How can a small helical protein grip a surface where oily side chains, charged groups and exposed backbone lie side by side? It has to cover the first without stranding the others away from water and hydrogen-bond partners. Our example is the large ribosomal subunit protein uL23 from Pseudomonadota, approached with an 88-residue minibinder. Every structure and binding outcome here is a computed prediction, with no measurement behind it.

Target: MSVKPELYDVIRRPIITEKSTMASEHNAVVFEVAIDANKPQIKEAVEALFNVKVKAVNTVVSKGKVKRFRGKVGKRKDTKKAYVTLQEGNAIDVATGL

Starting binder: SEELARRIVRFLRESKYEAVEAVDRDLKYAPYVKLVMRLRANALYKIRKLEEARELIRETIEAFRRLDEKYGGFKDIVELYERVLNAQ

Here is the predicted structure of the unmutated complex.
Amino acid sequence: MSVKPELYDVIRRPIITEKSTMASEHNAVVFEVAIDANKPQIKEAVEALFNVKVKAVNTVVSKGKVKRFRGKVGKRKDTKKAYVTLQEGNAIDVATGL
Amino acid sequence: SEELARRIVRFLRESKYEAVEAVDRDLKYAPYVKLVMRLRANALYKIRKLEEARELIRETIEAFRRLDEKYGGFKDIVELYERVLNAQ
């Protein structure tokens, strides 16, 4: 067991949507990540957590929507997504080598 | 540590439900879901001796056997997780 606790805090969850499904055509997985995470941190976290090699990381920040409900103003939190492109041939070798 | 491994299991358990639901909604999600499930297998292999991880592996096998029975084409995921469960 070698995954550092702070790496777990960087990667929140995989995102499974129609847009993320298109990412598989490019050997990429989409994760929700901590808003303050940078590309090197995301690369390190994914490589450590999933024992894979990362080719590229691209991030997108989605601004929280401002909503009015019965005259009250609320704002949802900003979210950050990471499109993590995996290197071919190495992404799943550990489990396959069993 | 054992506590870190349990955090990883909790993290991975949440994604299993989303994956199964996505396939049940539309089979176009299947290639992406399989990529996600292969990544999960790598993480679970590393902590496979923890009973909570073994339980999640068994649940995943059962869920994907049901998907294979319903739609076909998921035996690769079932066999992958069976190999992880049975690894020494």

Each candidate makes two edits to the parent, meaning the best design so far. Edited residues always belong to the binder.

## Candidate 1: positions 41 and 47

We begin with methionine in place of Ala41 and serine in place of Ile47, two helix 2 residues without steady target contacts. Swap these in and the binder ends up weaker in the prediction. Neither new side chain engages the target, and binder Arg38 leaves target Ile92, so the contacts explain little. The starting design remains the parent.

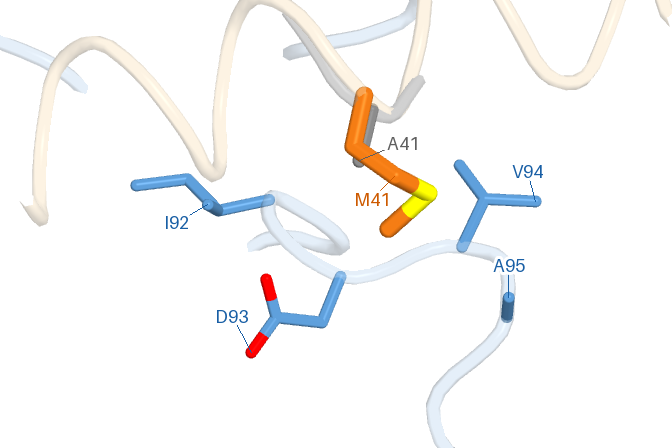
Methionine in place of Ala41 near target Ile92 and Val94, with the old side chain gray, the new one orange and target residues blue. These views use one predicted model apiece and draw its polar contacts as dashes; the text follows the consensus of the predictions, so the two can differ.

## Candidate 2: positions 28 and 80

Take glycine in place of Lys28, which forms a salt bridge from helix 2 to target Glu18, and phenylalanine in place of Leu80, which touches target Ala95 from helix 4. With these edits, the model suggests, the binder may well bind far less avidly. No reliable binding arrangement emerges. Glycine removes a charge pair and may loosen the helix, while the ring may crowd its neighbors. Both edits are dropped.

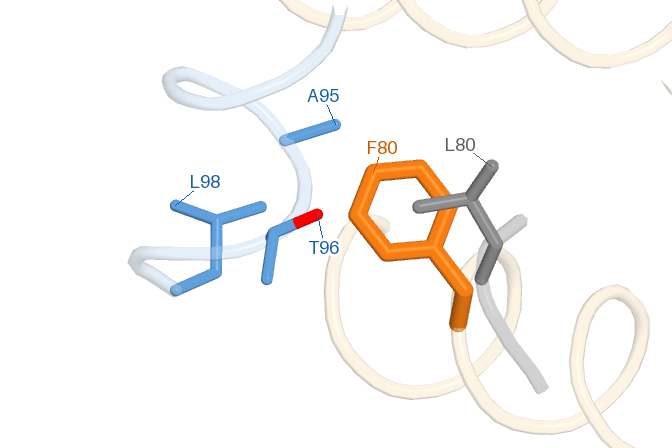
Phenylalanine in place of Leu80, overlaid on the parent's pose near target Ala95, Thr96 and Leu98.

## Candidate 3: positions 32 and 35

Helix 2 receives leucine in place of Tyr32 and tryptophan in place of Leu35. Both old residues touch target Ser24 and Val29, and the tyrosine also hydrogen-bonds to the backbone of target Ile15 and Val30. In a word, the prediction is worse, and by a wide margin.

Leu32 retains contacts with target Ile16, Ser20 and Thr21 but has no hydroxyl for those bonds, a plausible cost. Trp35 spreads to target Asn27, Leu86 and Ile92, yet this wider reach does not rescue the pair. We keep the parent.

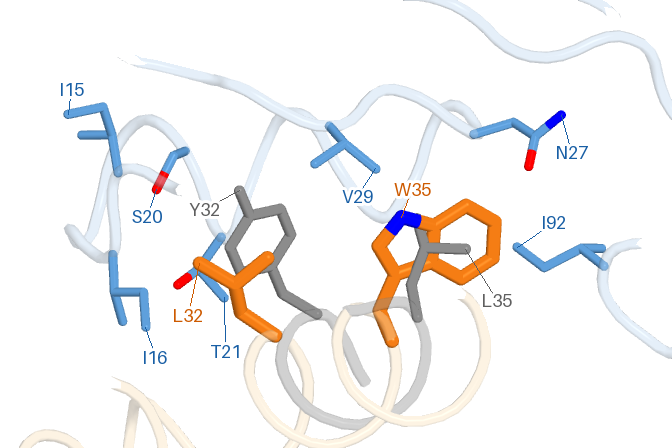
Leucine in place of Tyr32 and tryptophan in place of Leu35, with target Ile15, Ile16, Val29 and Ile92.

## Candidate 4: positions 42 and 43

Next come methionine in place of Asn42 and valine in place of Ala43. Both helix 2 residues rest against target Phe50, and the asparagine hydrogen-bonds to the target backbone there and at Ala91. Relative to the parent, the edits make a poorer predicted binder, so we discard them. Met42 gains nonpolar contacts but loses both bonds, and Val43 adds target Leu49. Binder Leu39 leaves target Val52 and Leu86, suggesting that added bulk displaces the helix.

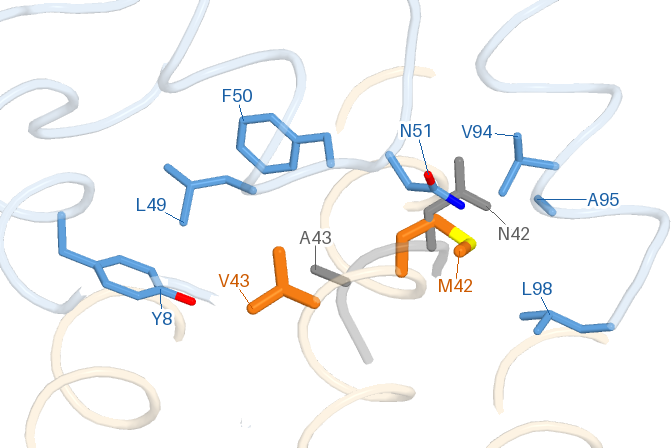
Methionine in place of Asn42 and valine in place of Ala43, beside target Leu49, Phe50 and Val94.

## Candidate 5: positions 11 and 29

Consider alanine in place of Phe11 and arginine in place of Tyr29. The helix 1 phenylalanine covers target Tyr8 and Arg12 through Pro14, while the helix 2 tyrosine meets target Thr17, Glu18 and Thr21. As a result of these edits, much predicted affinity is lost. The binder cannot be placed with confidence, perhaps because two broad ring surfaces disappear at once. The parent stands.

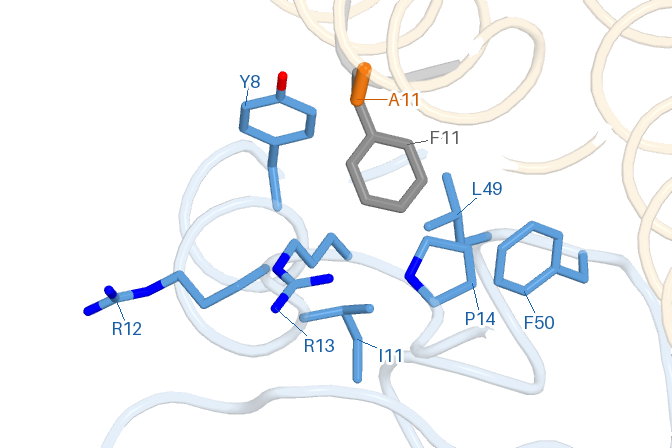
Alanine in place of Phe11, overlaid on the parent's pose near target Tyr8, Arg12, Arg13 and Pro14.

## Candidate 6: positions 15 and 50

Here we have alanine in place of Ser15, which touches target Pro14 from helix 1, and phenylalanine in place of Leu50, a loop residue without steady target contact. Edited this way, the binder is expected to bind about as strongly. Ala15 still meets the proline and the new ring stays off the target, so the serine hydroxyl seems dispensable. Neither edit is retained.

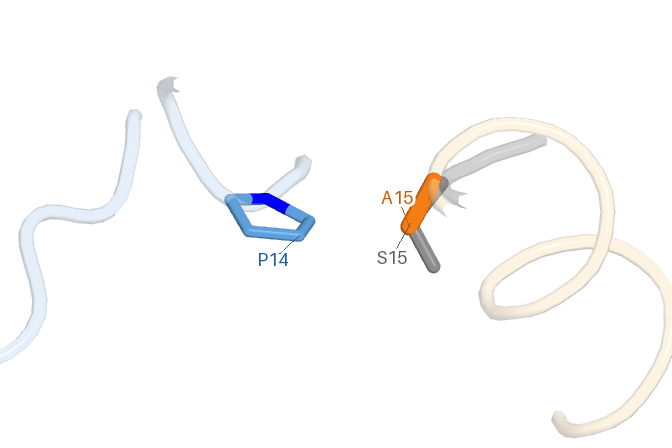
Alanine in place of Ser15, beside target Pro14.

## Candidate 7: positions 4 and 41

The edits are methionine in place of Leu4, which touches target Val3 from helix 1, and phenylalanine in place of Ala41, which has no steady partner. Swap them in and we get a weaker predicted binder. Met4 shifts to target Pro5 and Tyr8, and Phe41 reaches target Ala95 and Leu98. These contacts do not explain the decline, though both enlargements of position 41 accompany losses. The parent stays.

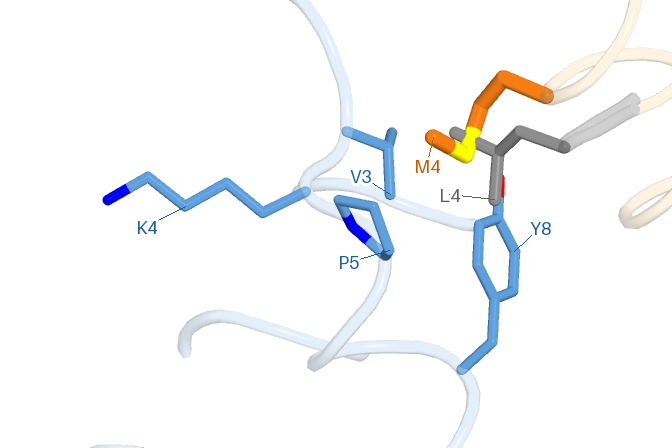
Methionine in place of Leu4, near target Val3, Pro5 and Tyr8.

## Candidate 8: positions 15 and 18

Helix 1 takes phenylalanine in place of Ser15, beside target Pro14, and isoleucine in place of Glu18, which only grazes target Arg13, Pro14 and Ile16. With this pair, the modelled binder may well bind more avidly.

Phe15 lies against target Arg13, Pro14, Phe31 and Phe50, and Ile18 settles onto the three residues that glutamate grazed. Binder Glu14 gains a salt bridge to target Arg13, and binder Arg25 bonds to the backbone of target Ile16, while binder Phe11 leaves target Arg12 through Pro14. Fuller burial of a nonpolar patch probably explains the gain, though we cannot divide the credit. This candidate becomes the parent.

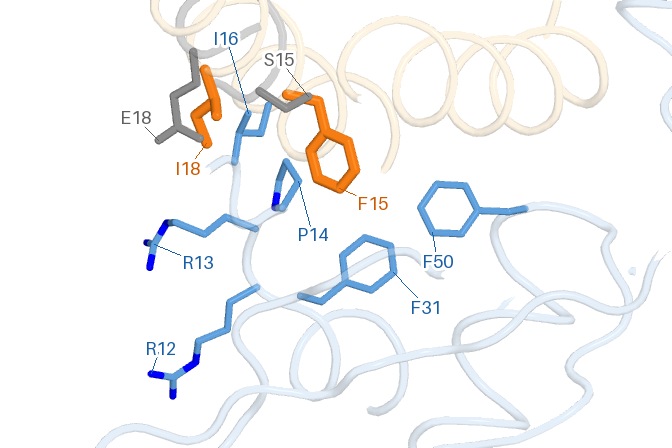
Phenylalanine in place of Ser15 and isoleucine in place of Glu18, with target Arg13, Pro14, Ile16, Phe31 and Phe50.

## Candidate 9: positions 22 and 29

Now take isoleucine in place of Ala22, in helix 1, and arginine in place of Tyr29. Both old residues touch target Ile16, and the tyrosine extends over target Thr17 and Glu18. Summed up briefly, the prediction is much worse. No dependable pose appears. This is the second such result with Arg29, which casts suspicion on it, although Ile22 may also crowd the target. We drop both.

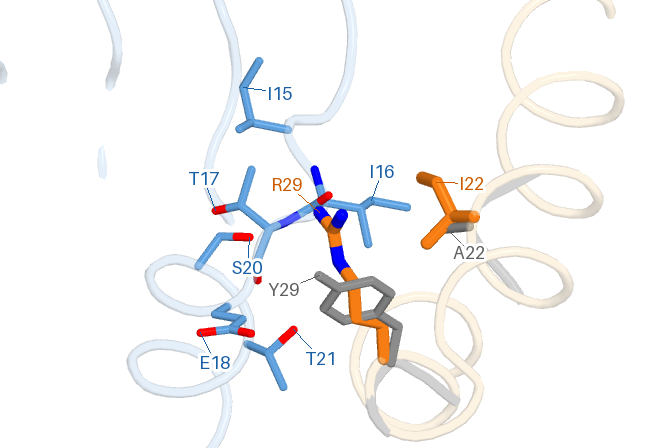
Isoleucine in place of Ala22 and arginine in place of Tyr29, overlaid on the parent's pose near target Ile16, Thr17 and Glu18.

## Candidate 10: positions 15 and 42

This candidate has tyrosine in place of Phe15, whose partners include target Phe31 and Phe50, and lysine in place of Asn42, which bonds to the latter's backbone. Relative to the parent, it is a far poorer predicted binder, and is set aside. Its placement is uncertain. Burying a hydroxyl among aromatic rings could be costly, as could trading a short amide for a long, charged chain.

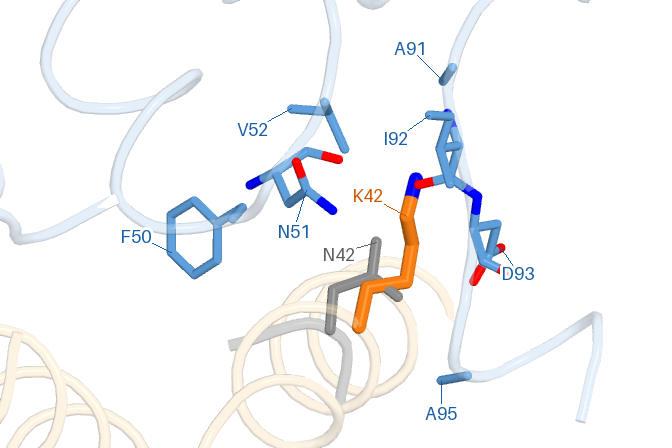
Lysine in place of Asn42, overlaid on the parent's pose near target Phe50, Ala91 and Ile92.

## Candidate 11: positions 43 and 84

We turn to tryptophan in place of Ala43, against target Phe50, and glycine in place of Val84, against target Ala95. As a result, computed affinity falls sharply. Trp43 touches target Leu49 and Phe50, Gly84 has no steady contact, and binder Leu4 and Phe11 lose partners. The large ring may wedge the surfaces apart, and glycine may destabilize helix 4. The parent is unchanged.

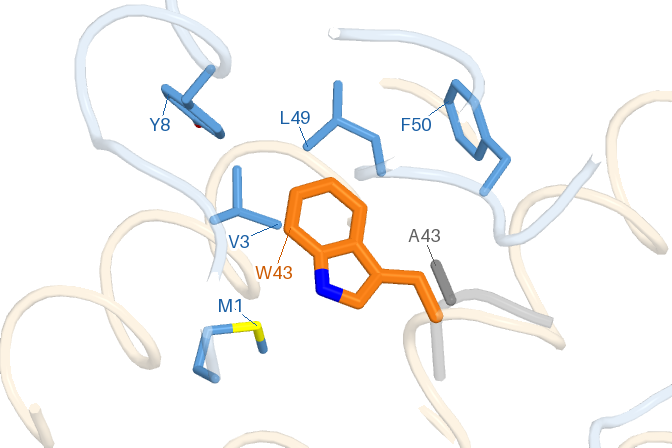
Tryptophan in place of Ala43, near target Tyr8, Leu49 and Phe50.

## Candidate 12: positions 15 and 29

Next are glutamine in place of Phe15, on the patch around target Pro14 and Phe31, and phenylalanine in place of Tyr29, along target Ile16 through Glu18. If so edited, the binder is predicted to bind much less strongly. The model finds no convincing complex. Polar glutamine probably suits the oily patch poorly, so we cannot tell whether the tyrosine's hydroxyl matters. Neither edit goes forward.

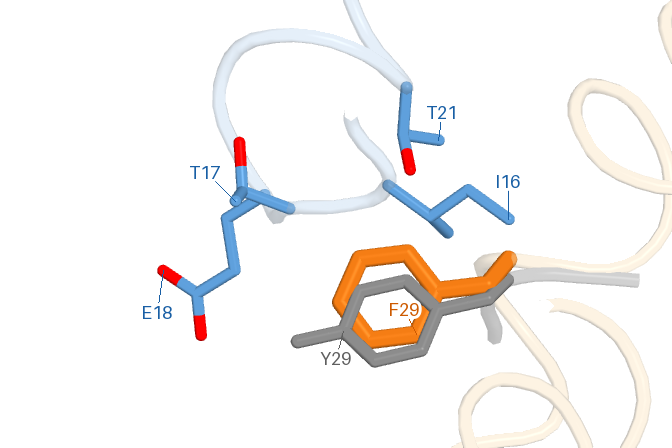
Phenylalanine in place of Tyr29, with target Ile16, Thr17, Glu18 and Thr21.

## Candidate 13: positions 8 and 11

Helix 1 receives valine in place of Ile8, which touches target Tyr8, and isoleucine in place of Phe11, now against target Ile11 and Leu49. Swap these in and the binder ends up stronger in the prediction. Binder Val8 meets target Tyr8 and Leu49, binder Ile11 meets that same tyrosine, and binder Ala43 gains target Leu49. With Phe15 occupying the neighboring patch, smaller side chains may let the helices seat more comfortably. This is our new parent.

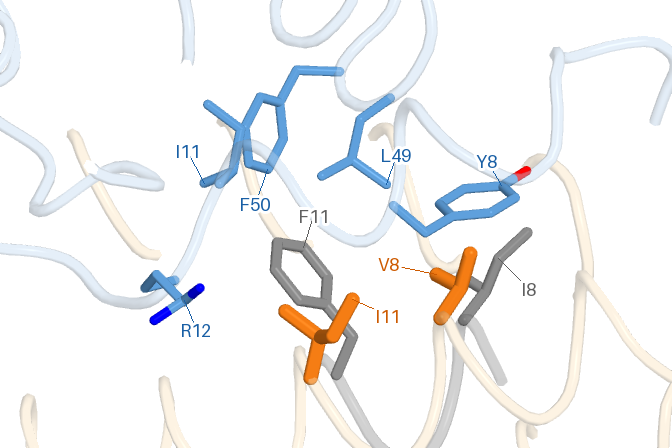
Valine in place of Ile8 and isoleucine in place of Phe11, near target Tyr8, Ile11 and Leu49.

## Candidate 14: positions 4 and 39

Take tyrosine in place of Leu4, which touches target Pro5 and Tyr8, and lysine in place of Leu39, which sits on helix 2 among target Val29, Phe50, Val52 and Leu86. With these edits, the modelled binder may well bind far less avidly. Tyr4 keeps only target Tyr8. Lys39 loses target Val29 but remains in the oily pocket, where its charge is probably expensive to bury. We retain the parent.

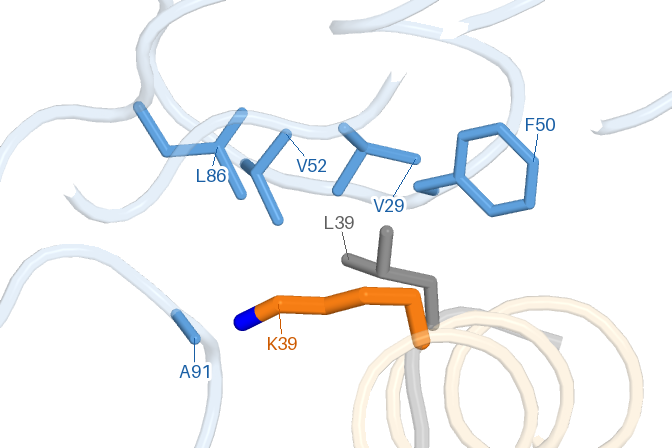
Lysine in place of Leu39, among target Val29, Phe50, Val52 and Leu86.

## Candidate 15: positions 15 and 43

Consider valine in place of Phe15, which spans target Arg13, Pro14, Phe31 and Phe50, and methionine in place of Ala43, against target Leu49 and Phe50. The word for this prediction is worse, and greatly so. Val15 reaches only the proline, Met43 touches target Tyr8 and Phe50, and binder Ile18 loses two partners. Valine seems too short for its patch, and methionine may be too long for its own. Both are discarded.

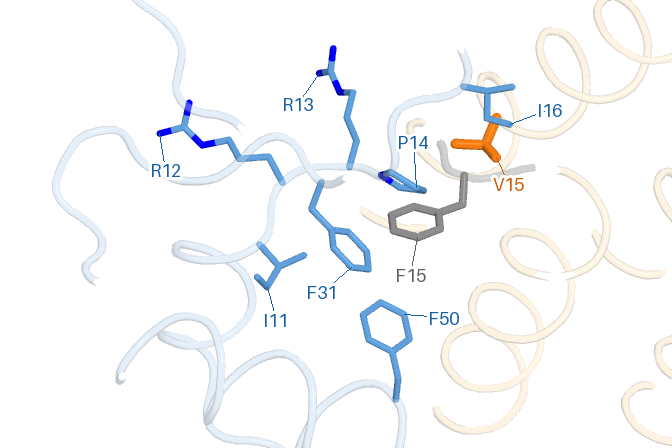
Valine in place of Phe15, with target Arg13, Pro14, Phe31 and Phe50.

## Candidate 16: positions 43 and 46

Helix 2 takes leucine in place of Ala43, beside target Leu49 and Phe50, and isoleucine in place of Lys46, which hydrogen-bonds to the backbone of target Ala48. Relative to the parent, this makes a much poorer predicted binder. There is no trustworthy pose to inspect, but crowding at position 43 and loss of the lysine's bond are both plausible causes. The parent stands.

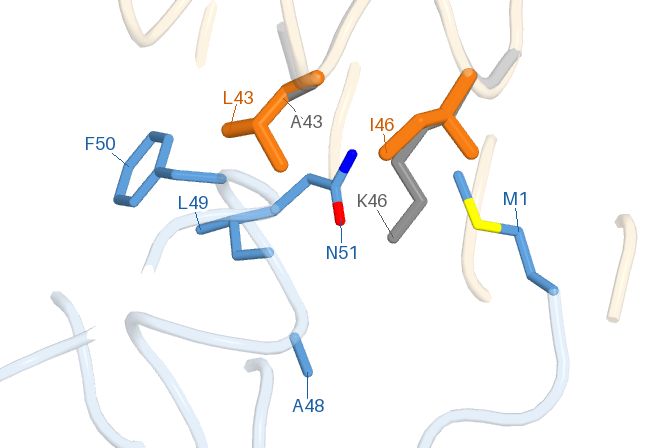
Leucine in place of Ala43 and isoleucine in place of Lys46, overlaid on the parent's pose near target Ala48, Leu49 and Phe50.

## Candidate 17: positions 8 and 40

Here we have isoleucine in place of Val8, against target Tyr8 and Leu49, and valine in place of Arg40, which brushes target Phe50 from helix 2. As a result, predicted affinity is neither appreciably gained nor lost. Ile8 meets target Leu49 and Phe50, and Val40 stays peripheral. Gains and losses of contact along helix 1 may roughly cancel. We keep the parent.

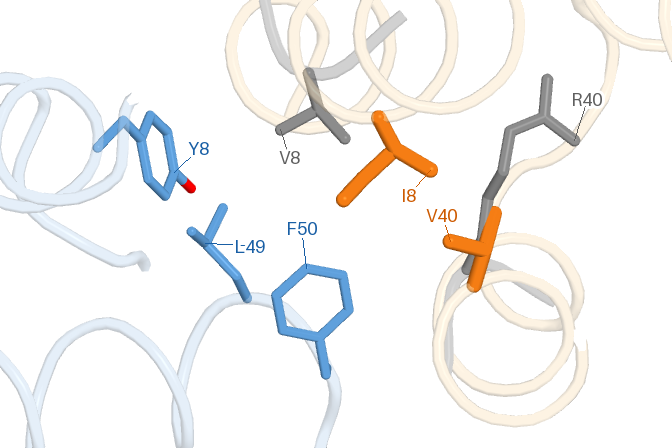
Isoleucine in place of Val8 and valine in place of Arg40, near target Tyr8, Leu49 and Phe50.

## Candidate 18: positions 29 and 32

The edits are histidine in place of Tyr29, along target Ile16 through Glu18, and leucine in place of Tyr32, bonded to the backbone of target Ile15 and Val30. If edited this way, the binder is expected to bind far less strongly. It adopts a different pose, with His29 hydrogen-bonding to target Asp9 and the backbone of target Tyr8, and Leu32 against target Tyr8, Ile11 and Phe50. Together, the tyrosines apparently help fix where helix 2 lies. Neither edit is kept.

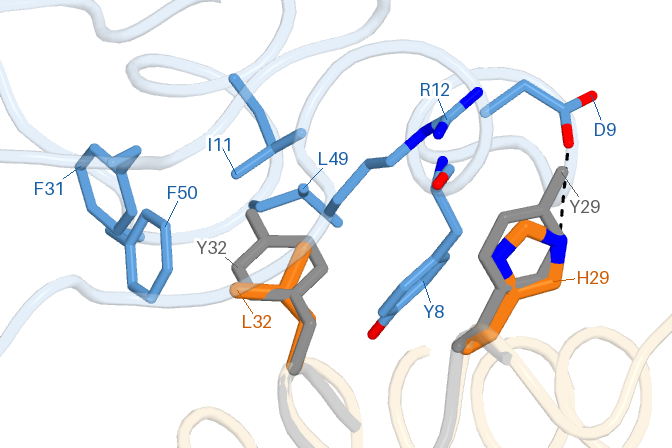
Histidine in place of Tyr29 and leucine in place of Tyr32, with the parent overlaid on the candidate's pose near target Tyr8, Asp9 and Phe50.

## What this target asks of a binder

The best design is candidate 13, predicted to bind far better than the start. It carries valine in place of Ile8, isoleucine in place of Phe11, phenylalanine in place of Ser15 and isoleucine in place of Glu18.

Final binder: SEELARRVVRILREFKYIAVEAVDRDLKYAPYVKLVMRLRANALYKIRKLEEARELIRETIEAFRRLDEKYGGFKDIVELYERVLNAQ

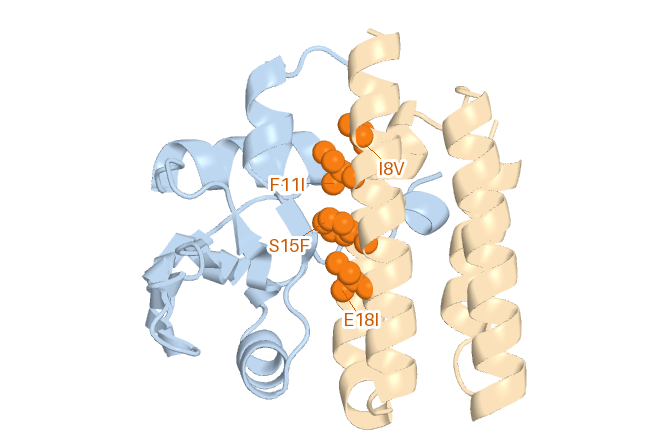
The whole final complex, with the target pale blue, the binder pale orange and side chains that differ from the start as orange spheres.

Because edits come in pairs, preferences at single positions are inferences. On binder helix 1, the predictions favor phenylalanine at 15 and isoleucine at 18, covering the patch formed by target Pro14, Ile16, Phe31 and Phe50. With those present, they favor modest aliphatic side chains at binder positions 8 and 11, beside target Tyr8.

On binder helix 2, they favor keeping Tyr29 along target Ile16 through Glu18, Leu39 in its nonpolar pocket, and a small alanine at 43 against target Leu49 and Phe50. They also favor polar groups with definite partners: binder Tyr32, Asn42 and Lys46 bond to target backbone, and binder Lys28 pairs with target Glu18.

The predictions argue against replacing either of those tyrosines, adding charge at binder position 39, adding bulk at 41 or 43, or making 15 smaller or more polar. Extra nonpolar contact appears to help where the target has room for it and the existing hydrogen bonds survive.